# Side-chain swaps in a minibinder against a carrier domain

The target is a carrier domain-containing protein from Hyphomicrobiales, or possibly a single domain of it. Its binding site is a mostly helical patch of hydrophobic side chains, accompanied by acidic residues and neighboring loops.

Target sequence: MRTDDPAVAEIIDFISAEVGVDSSLLTPDTPVSELGISSLDLIETIFKLEGRFGIEIPNDGPLNGTDVTVGTLADHVATLIHAKQAGSA

Starting 70-residue minibinder: SSFREEVERAIRNEGPKFRKYVERYLAEAEGAESVEERRRAYRRIRRLAKGFGNRELVKIVERWLRLLAQ

In silico complex, binder last:
């Protein structure tokens, strides 16, 4: 996880607010399955991330697995944000 | 019948969380100002339906997505 990327920090803060967990308690290695949320809540969080950052997170990407961590989710979202910004140039 | 009527029929007996999330994107679709926004709302309903396992709803949404593609 790239903790020095401001986008990653903002994404983690957003996720912690949506799932109701203090962001200081989330580590990059925390499995998404251990956040205490349903798969429906995770899907809704993904939609909210899309809206917040103006991106589209693919349904068939690597985030459909059961071994996704908070860190890999945040890195993937940050990659999509940066790709969108680079494409506008 | 309308997309809303078909969707509501398919989720009538589902739990309140699923129905709440689906309703959110039904409303988004009805307020959409472009075909692209409407398609996005439909795709979100489809993702919820697949994640929940409501195959009837998946079929409904896929049919309406094909109609939007025409």
């Amino acid at each position: 996880m790239r903790t020095d990327d401001p986008a990653v920090a903002e994404i983690i803060d957003f996720i912690s607010a949506e799932v109701g967990v203090d962001s200081s308690l989330l580590t990059p290695d925390t499995p998404v399955s251990e956040l205490g949320i349903s798969s429906l809540d995770l899907i809704e969080t993904i939609f909210k991330l899309e809206g917040r950052f103006g991106i589209e997170i693919p349904n068939d990407g690597p985030l459909n697995g059961t071994d996704v961590t908070v860190g890999t989710l945040a890195d993937h979202v940050a990659t999509l944000i940066h790709a969108k910004q680079a494409g506008s140039a | 019948s309308s997309f809303r009527e078909e969707v509501e029929r398919a989720i009538r007996n589902e739990g309140p969380k699923f129905r709440k999330y689906v309703e959110r994107y039904l409303a988004e679709a009805e307020g959409a100002e472009s075909v692209e926004e409407r398609r996005r709302a439909y795709r979100r309903i489809r993702r919820l339906a697949k994640g929940f396992g409501n195959r009837e709803l998946v079929k409904i949404v896929e049919r309406w997505l094909r109609l939007l593609a025409q």

All structures and binding effects here are computed rather than measured.

The binder meets the site with its second and third helices. On helix 2, K17, F18 and Y21 gather around target L40, with K17 and Y21 also bonding to target D41, while R24 and Y25 engage target E44. On helix 3, R47 and L48 cover target I43 and F47, F52 touches target L40, and R43 and R44 form salt bridges with target E56 and E50, respectively.

Each variant is built on, and compared with, the best design so far, called the incumbent.

## R44H, L48M and K50L

From what the model says, R44H, L48M and K50L together likely diminish binding greatly. In the incumbent, R44 lies against target F47, hydrogen-bonds to its backbone and pairs with target E50. Binder L48 touches target I43 and F47, while binder K50 has no lasting partner.

The variant cannot be placed reliably on the target, so its contacts are unknown. Histidine, shorter than arginine and mostly uncharged, is plausibly a poor substitute in the salt bridge.

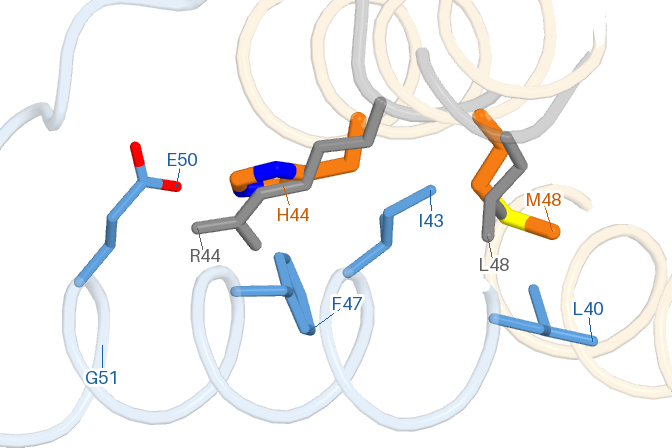
Binder swaps R44H and L48M appear beside target L40, I43, F47, E50 and G51, with old side chains gray, new ones orange and target residues blue. Dashes in these pictures mark polar contacts in a single prediction; some don't hold up in repeat predictions, and the text doesn't count them.

## R44M, R47E and F52R

The predicted effect of R44M, R47E and F52R is strongly unfavorable for binding. Binder R47 ordinarily lies across target I43, F47 and N59, hydrogen-bonding to N59 and the I57 backbone.

No dependable arrangement emerges for the variant, but chemistry suggests several problems. Glutamate brings negative charge toward an acidic site, methionine cannot pair with target E50, and arginine puts a charge where phenylalanine touched the nonpolar target L40.

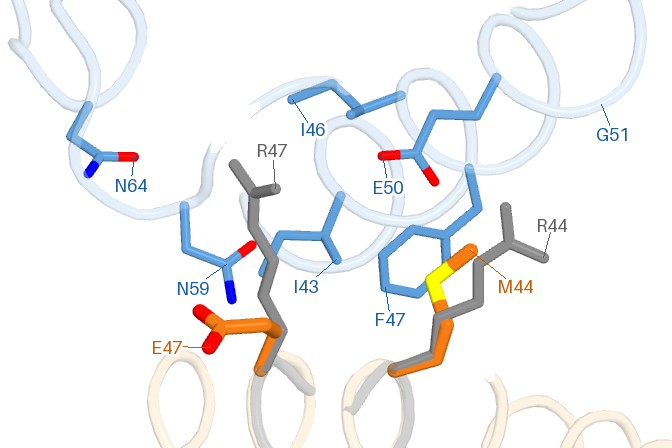
Binder swaps R47E and R44M are overlaid on the incumbent's pose, near target I43, I46, F47, E50, G51, N59 and N64.

## R44V and R47Y

With R44V and R47Y in place, the binder is expected to hold the target far more loosely. Both original arginines combine packing against target F47 with polar bonds, and without them the model finds no convincing fit. Valine has neither the reach nor the charge for target E50, although the tyrosine may share the blame.

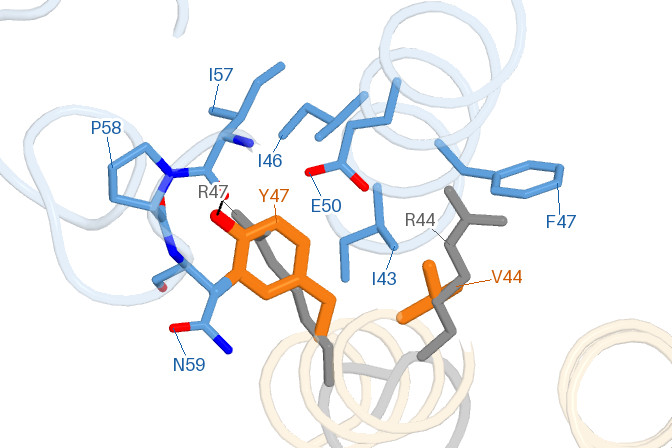
Binder swaps R47Y and R44V are shown with target I43, I46, F47, E50, I57, P58 and N59.

## R24V, R43E and G51S

Against the incumbent, the variant with R24V, R43E and G51S is predicted to bind much more weakly. It removes the arginines that pair with target E44 and E56, and adds a hydroxyl where binder G51 only grazes target S39 and I43.

Its placement is uncertain. A glutamate facing target E56 would probably turn attraction into repulsion, compounding the loss of the salt bridges.

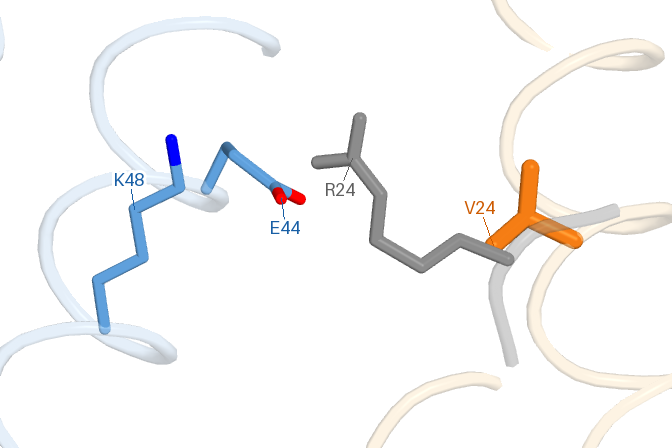
Binder swap R24V is shown with target E44 and K48.

## Y25M, R44I and L48K

The model suggests that Y25M, R44I and L48K sharply diminish binding. The incumbent's Y25 hydrogen-bonds to target E44 and joins binder R44 and L48 around the ring of target F47.

These swaps disturb that whole cluster, and no trustworthy complex results. Lysine may be especially costly beside target I43 and F47, since burying a charge without a partner means stripping away its water for little return.

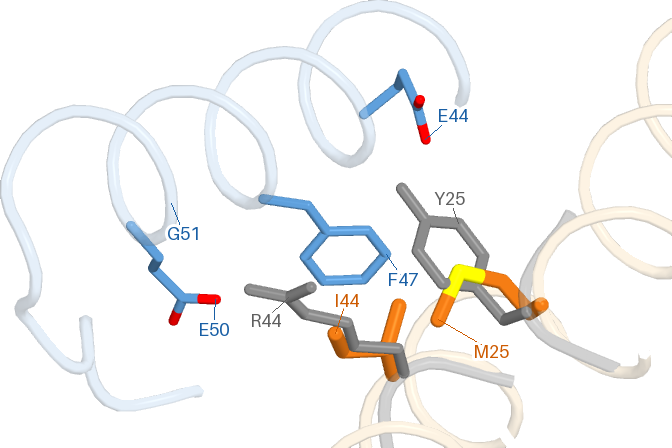
Binder swaps R44I and Y25M are superimposed on the incumbent's pose beside target E44, F47, E50 and G51.

## R24Y and Y25F

For R24Y with Y25F, the computed effect on binding is highly unfavorable. Both original residues bond to target E44, the arginine through its charge and the tyrosine through its hydroxyl. The swaps remove those groups from their positions. The new geometry is unresolved, but a reasonable inference is that this glutamate needs well-placed polar partners.

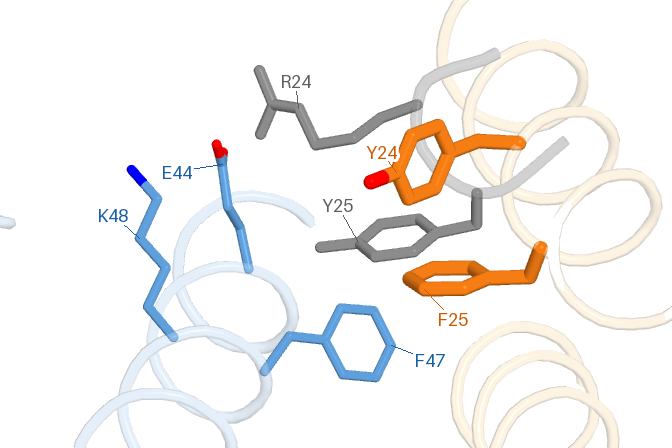
Binder swaps Y25F and R24Y are drawn with target E44, F47 and K48.

## R24K and G51V

Once R24K and G51V are made, the binder is predicted to bind more tightly. Binder K24 keeps the salt bridge to target E44 without the close approach to positively charged target K48 that arginine made. Binder V51 rests against target S39 and I43, which glycine hardly reached.

Reduced repulsion, added packing or both could outweigh the loss of the hydrogen bond from binder R47 to target N59. Both swaps carry forward in the new incumbent.

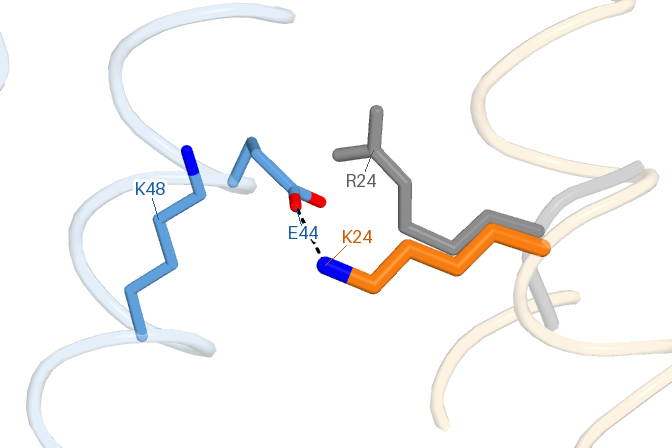
Binder swap R24K is drawn with target E44 and K48.

## Y21I and R44L

Compared with the incumbent, the Y21I and R44L variant binds far more weakly in the model. Binder I21 still touches target L40, but loses tyrosine's contact with target E44 and hydrogen bond to target D41. Likewise, binder L44 keeps target F47 but gives up the salt bridge to target E50.

Elsewhere, binder R40 picks up target F47 as binder R47 and L48 lose it. Keeping only the hydrophobic part of each job appears insufficient here.

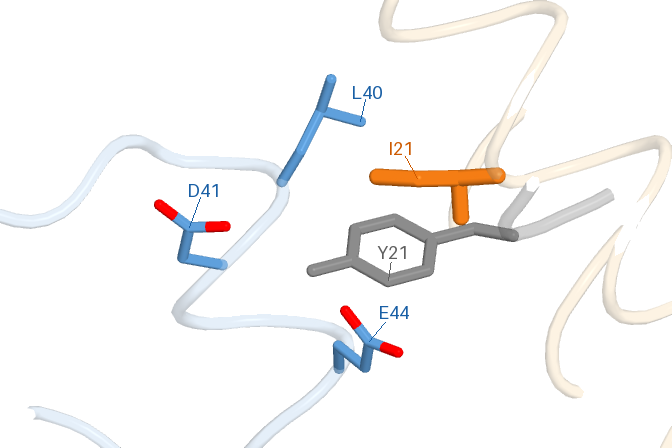
Binder swap Y21I is shown beside target L40, D41 and E44.

## Y21R, K24R and Y25R

According to the model, Y21R, K24R and Y25R likely diminish binding. Binder R21 forms a salt bridge with target D41, and binder R24 and R25 both pair with target E44. Much of the tyrosines' packing survives.

These contacts do not readily explain the decline. Crowding flexible, positive side chains on one helix may cost more than the new salt bridges repay.

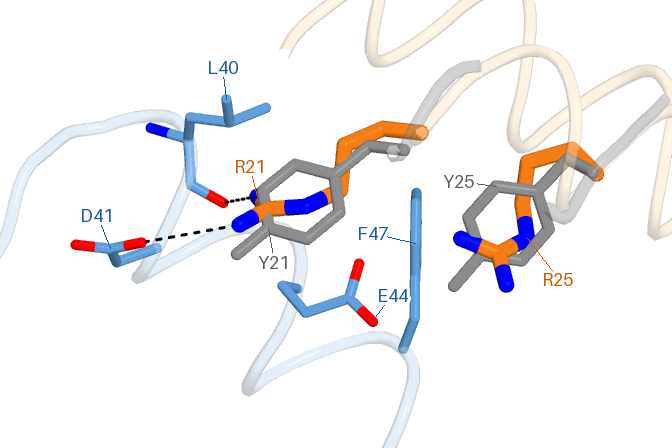
Binder swaps Y21R and Y25R appear with target L40, D41, E44 and F47.

## K17Q and R43L

The modelled effect of K17Q with R43L is very unfavorable for binding. Binder Q17 stays against target L40, but offers target D41 only a hydrogen bond in place of lysine's salt bridge. Binder L43 finds no regular partner, whereas arginine paired with target E56.

Nearby packing also shifts. The simplest reading is that removing these positive charges weakens attraction to the acidic parts of the site.

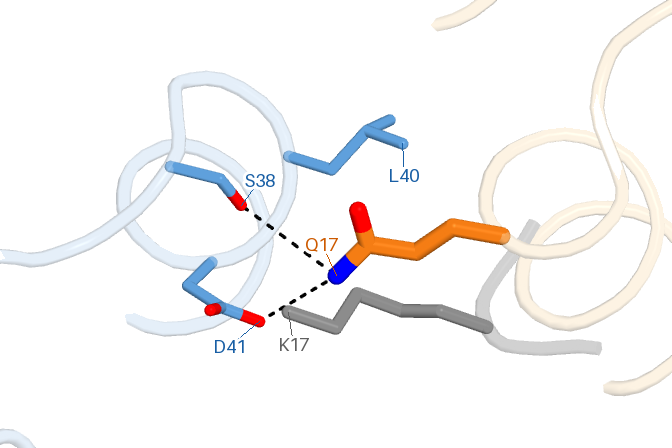
Binder swap K17Q appears with target S38, L40 and D41.

## F18L, V51G and F52A

After F18L, V51G and F52A, the binder is expected to hold the target more tightly. Binder L18 preserves the contact with target L40. Binder G51 and A52 merely brush the surface, where valine pressed against target S39 and I43 and phenylalanine against target L40.

The contacts alone do not account for the gain, though smaller side chains might let the helices settle with less strain. All three swaps carry forward alongside K24, returning binder position 51 to glycine.

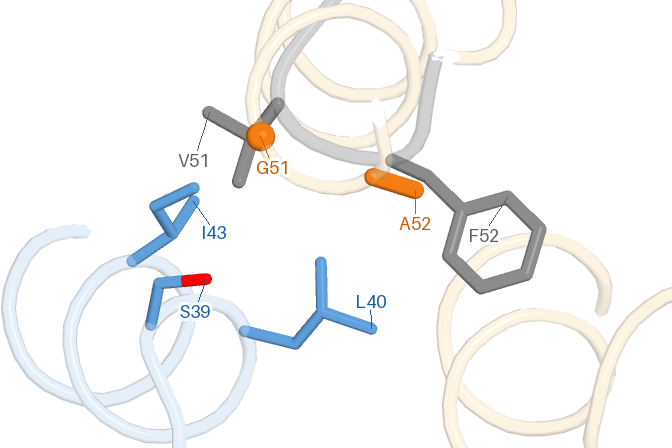
Binder swaps V51G and F52A are shown near target S39, L40 and I43.

## R47K and L48N

Set against this incumbent, the R47K and L48N variant has much weaker predicted binding. Binder K47 still covers target I43 and F47, but trades arginine's hydrogen bonds to target I57 and N59 for one to target N64. Binder N48 touches target L40 instead of I43 and F47.

A small polar amide probably suits this hydrophobic center poorly, and the altered grip on the loop may add to the cost.

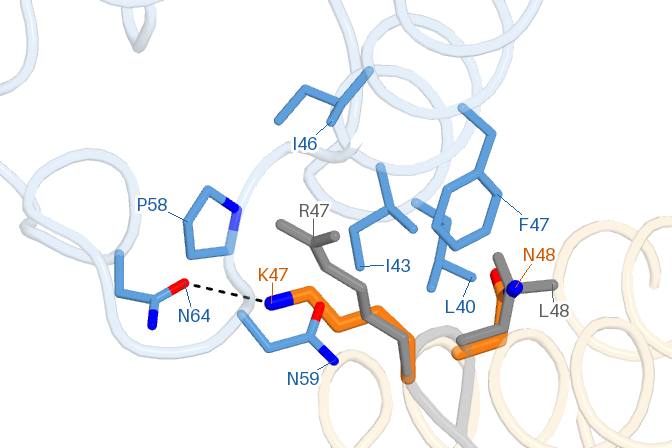
Binder swaps R47K and L48N are drawn among target L40, I43, I46, F47, P58, N59 and N64.

## Y21N and R47V

As far as the model can tell, Y21N with R47V likely leaves binding about the same. Binder N21 gives up target L40 and D41 but gains a hydrogen bond to target E44. Binder V47 touches target F47 and N59 without arginine's hydrogen bonds.

The tie is surprising given the lost contacts, and suggests that neither original side chain is indispensable, although opposing effects could be cancelling. The incumbent stays.

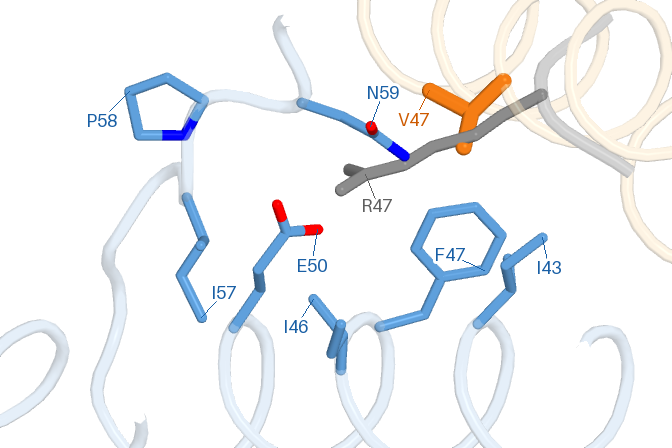
Binder swap R47V is drawn among target I43, I46, F47, E50, I57, P58 and N59.

## Y25N and R44I

The expected effect of Y25N and R44I on binding is severely unfavorable. The incumbent's Y25 and R44 each touch target F47 while bonding to an acid, target E44 and E50 respectively. The model cannot position the variant with confidence. Its shorter, neutral side chains presumably fail to serve both the ring and the acids.

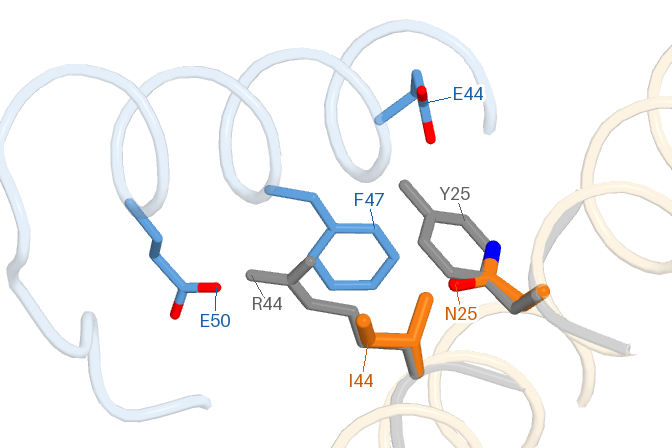
Binder swaps R44I and Y25N are mapped onto the incumbent's pose with target E44, F47 and E50.

## Y21F and R44D

Carrying Y21F and R44D, the binder is predicted to bind far more loosely. Phenylalanine lacks the hydroxyl that tyrosine can offer target D41, and aspartate puts a negative charge at the position that paired with target E50.

There is no reliable bound structure to inspect. Charge reversal is the likelier culprit, since binder Y21 was replaced without net loss in the Y21N and R47V variant, but neither swap is tested alone.

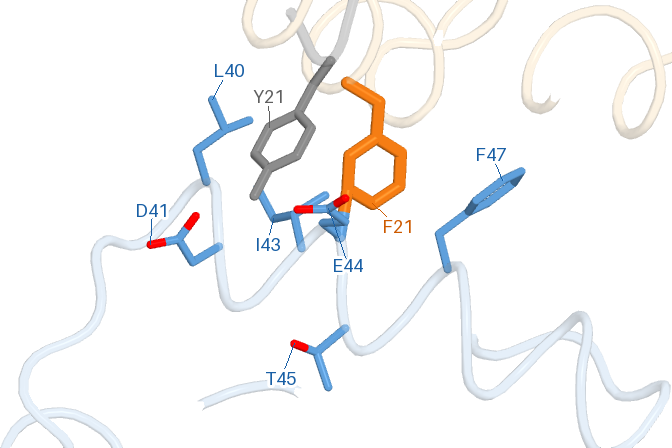
Binder swap Y21F is shown with target L40, D41, I43, E44, T45 and F47.

## R44K and G51W

Relative to the incumbent, the R44K and G51W variant is computed to bind more weakly. Binder K44 keeps its charge and its contact with target F47, yet loses the salt bridge to target E50, which binder R43 takes up. Binder W51 hydrogen-bonds to target S39 and spreads over target S39, L40 and I43.

Meanwhile, binder L48 loses target I43, and binder Y25 no longer packs against target E44. The bulky ring may gain its contacts at its neighbors' expense, or lysine may be an imperfect stand-in for arginine.

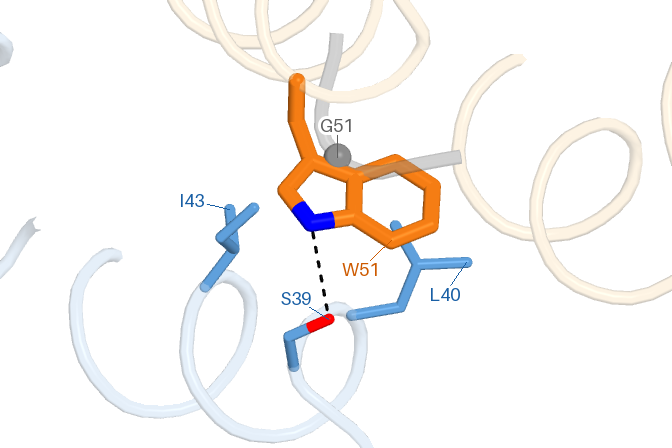
Binder swap G51W appears beside target S39, L40 and I43.

## R47W and L48F

From what the model says, R47W and L48F together likely enhance binding. Binder W47 retains arginine's contacts with target I43, F47 and N59 and extends its packing to target I46, I57 and P58. The hydrogen bond to target N59 remains, while the one to the target I57 backbone goes. Binder F48 adds target L40 and E44 to the surface leucine covered.

Around them, binder K17 gains a hydrogen bond to target S38, and binder R39 pairs with target E56. The broad rings seem to cover the hydrophobic patch more fully while leaving the salt bridges intact. Both swaps are kept.

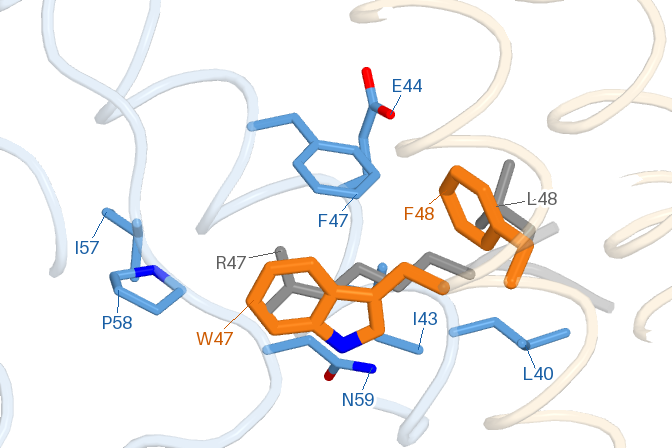
Binder swaps R47W and L48F appear among target L40, I43, E44, F47, I57, P58 and N59.

## The resulting design

The best design overall carries F18L, R24K, R47W, L48F and F52A. Its predicted binding is far better than that of the start, and its interface is modelled with confidence.

Final sequence: SSFREEVERAIRNEGPKLRKYVEKYLAEAEGAESVEERRRAYRRIRWFAKGAGNRELVKIVERWLRLLAQ

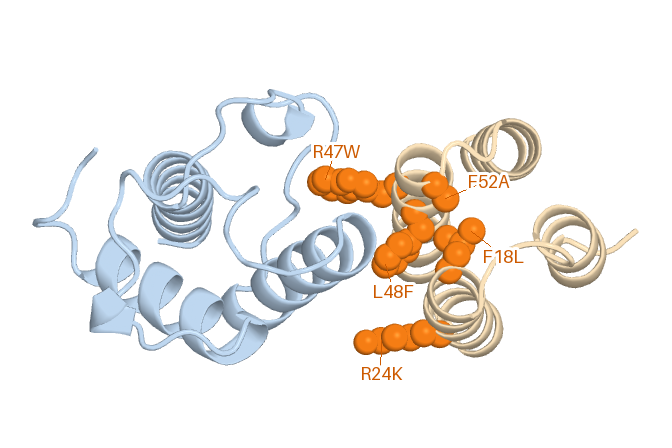
The whole final complex is shown with the target pale blue, the binder pale orange and side chains that differ from the start as orange spheres.

## What this target wants from a binder

The predictions favor an aromatic center flanked by positive charges, though swaps made in groups leave each residue's share uncertain. Binder W47 and F48 together cover target I43 and F47, with the tryptophan reaching the adjoining loop. A ring alone is no guarantee, as R47Y paired with R44V shows.

Around that center, the favored binder residues are K17 for target D41, K24 and Y25 for target E44, and R39, R43 and R44 for target E56 and E50. Binder Y25 and R44 look especially worth keeping: each combines a polar bond with packing against target F47, and every variant replacing either is predicted to bind worse. Binder Y21 also mixes packing with hydrogen bonding, but appears more negotiable.

Near target L40, the predictions favor the compact combination of binder L18, G51 and A52. They argue against acidic residues at binder positions 43, 44 and 47, polar or charged ones at position 48, and giving up the partners of the target's acids for purely hydrophobic side chains.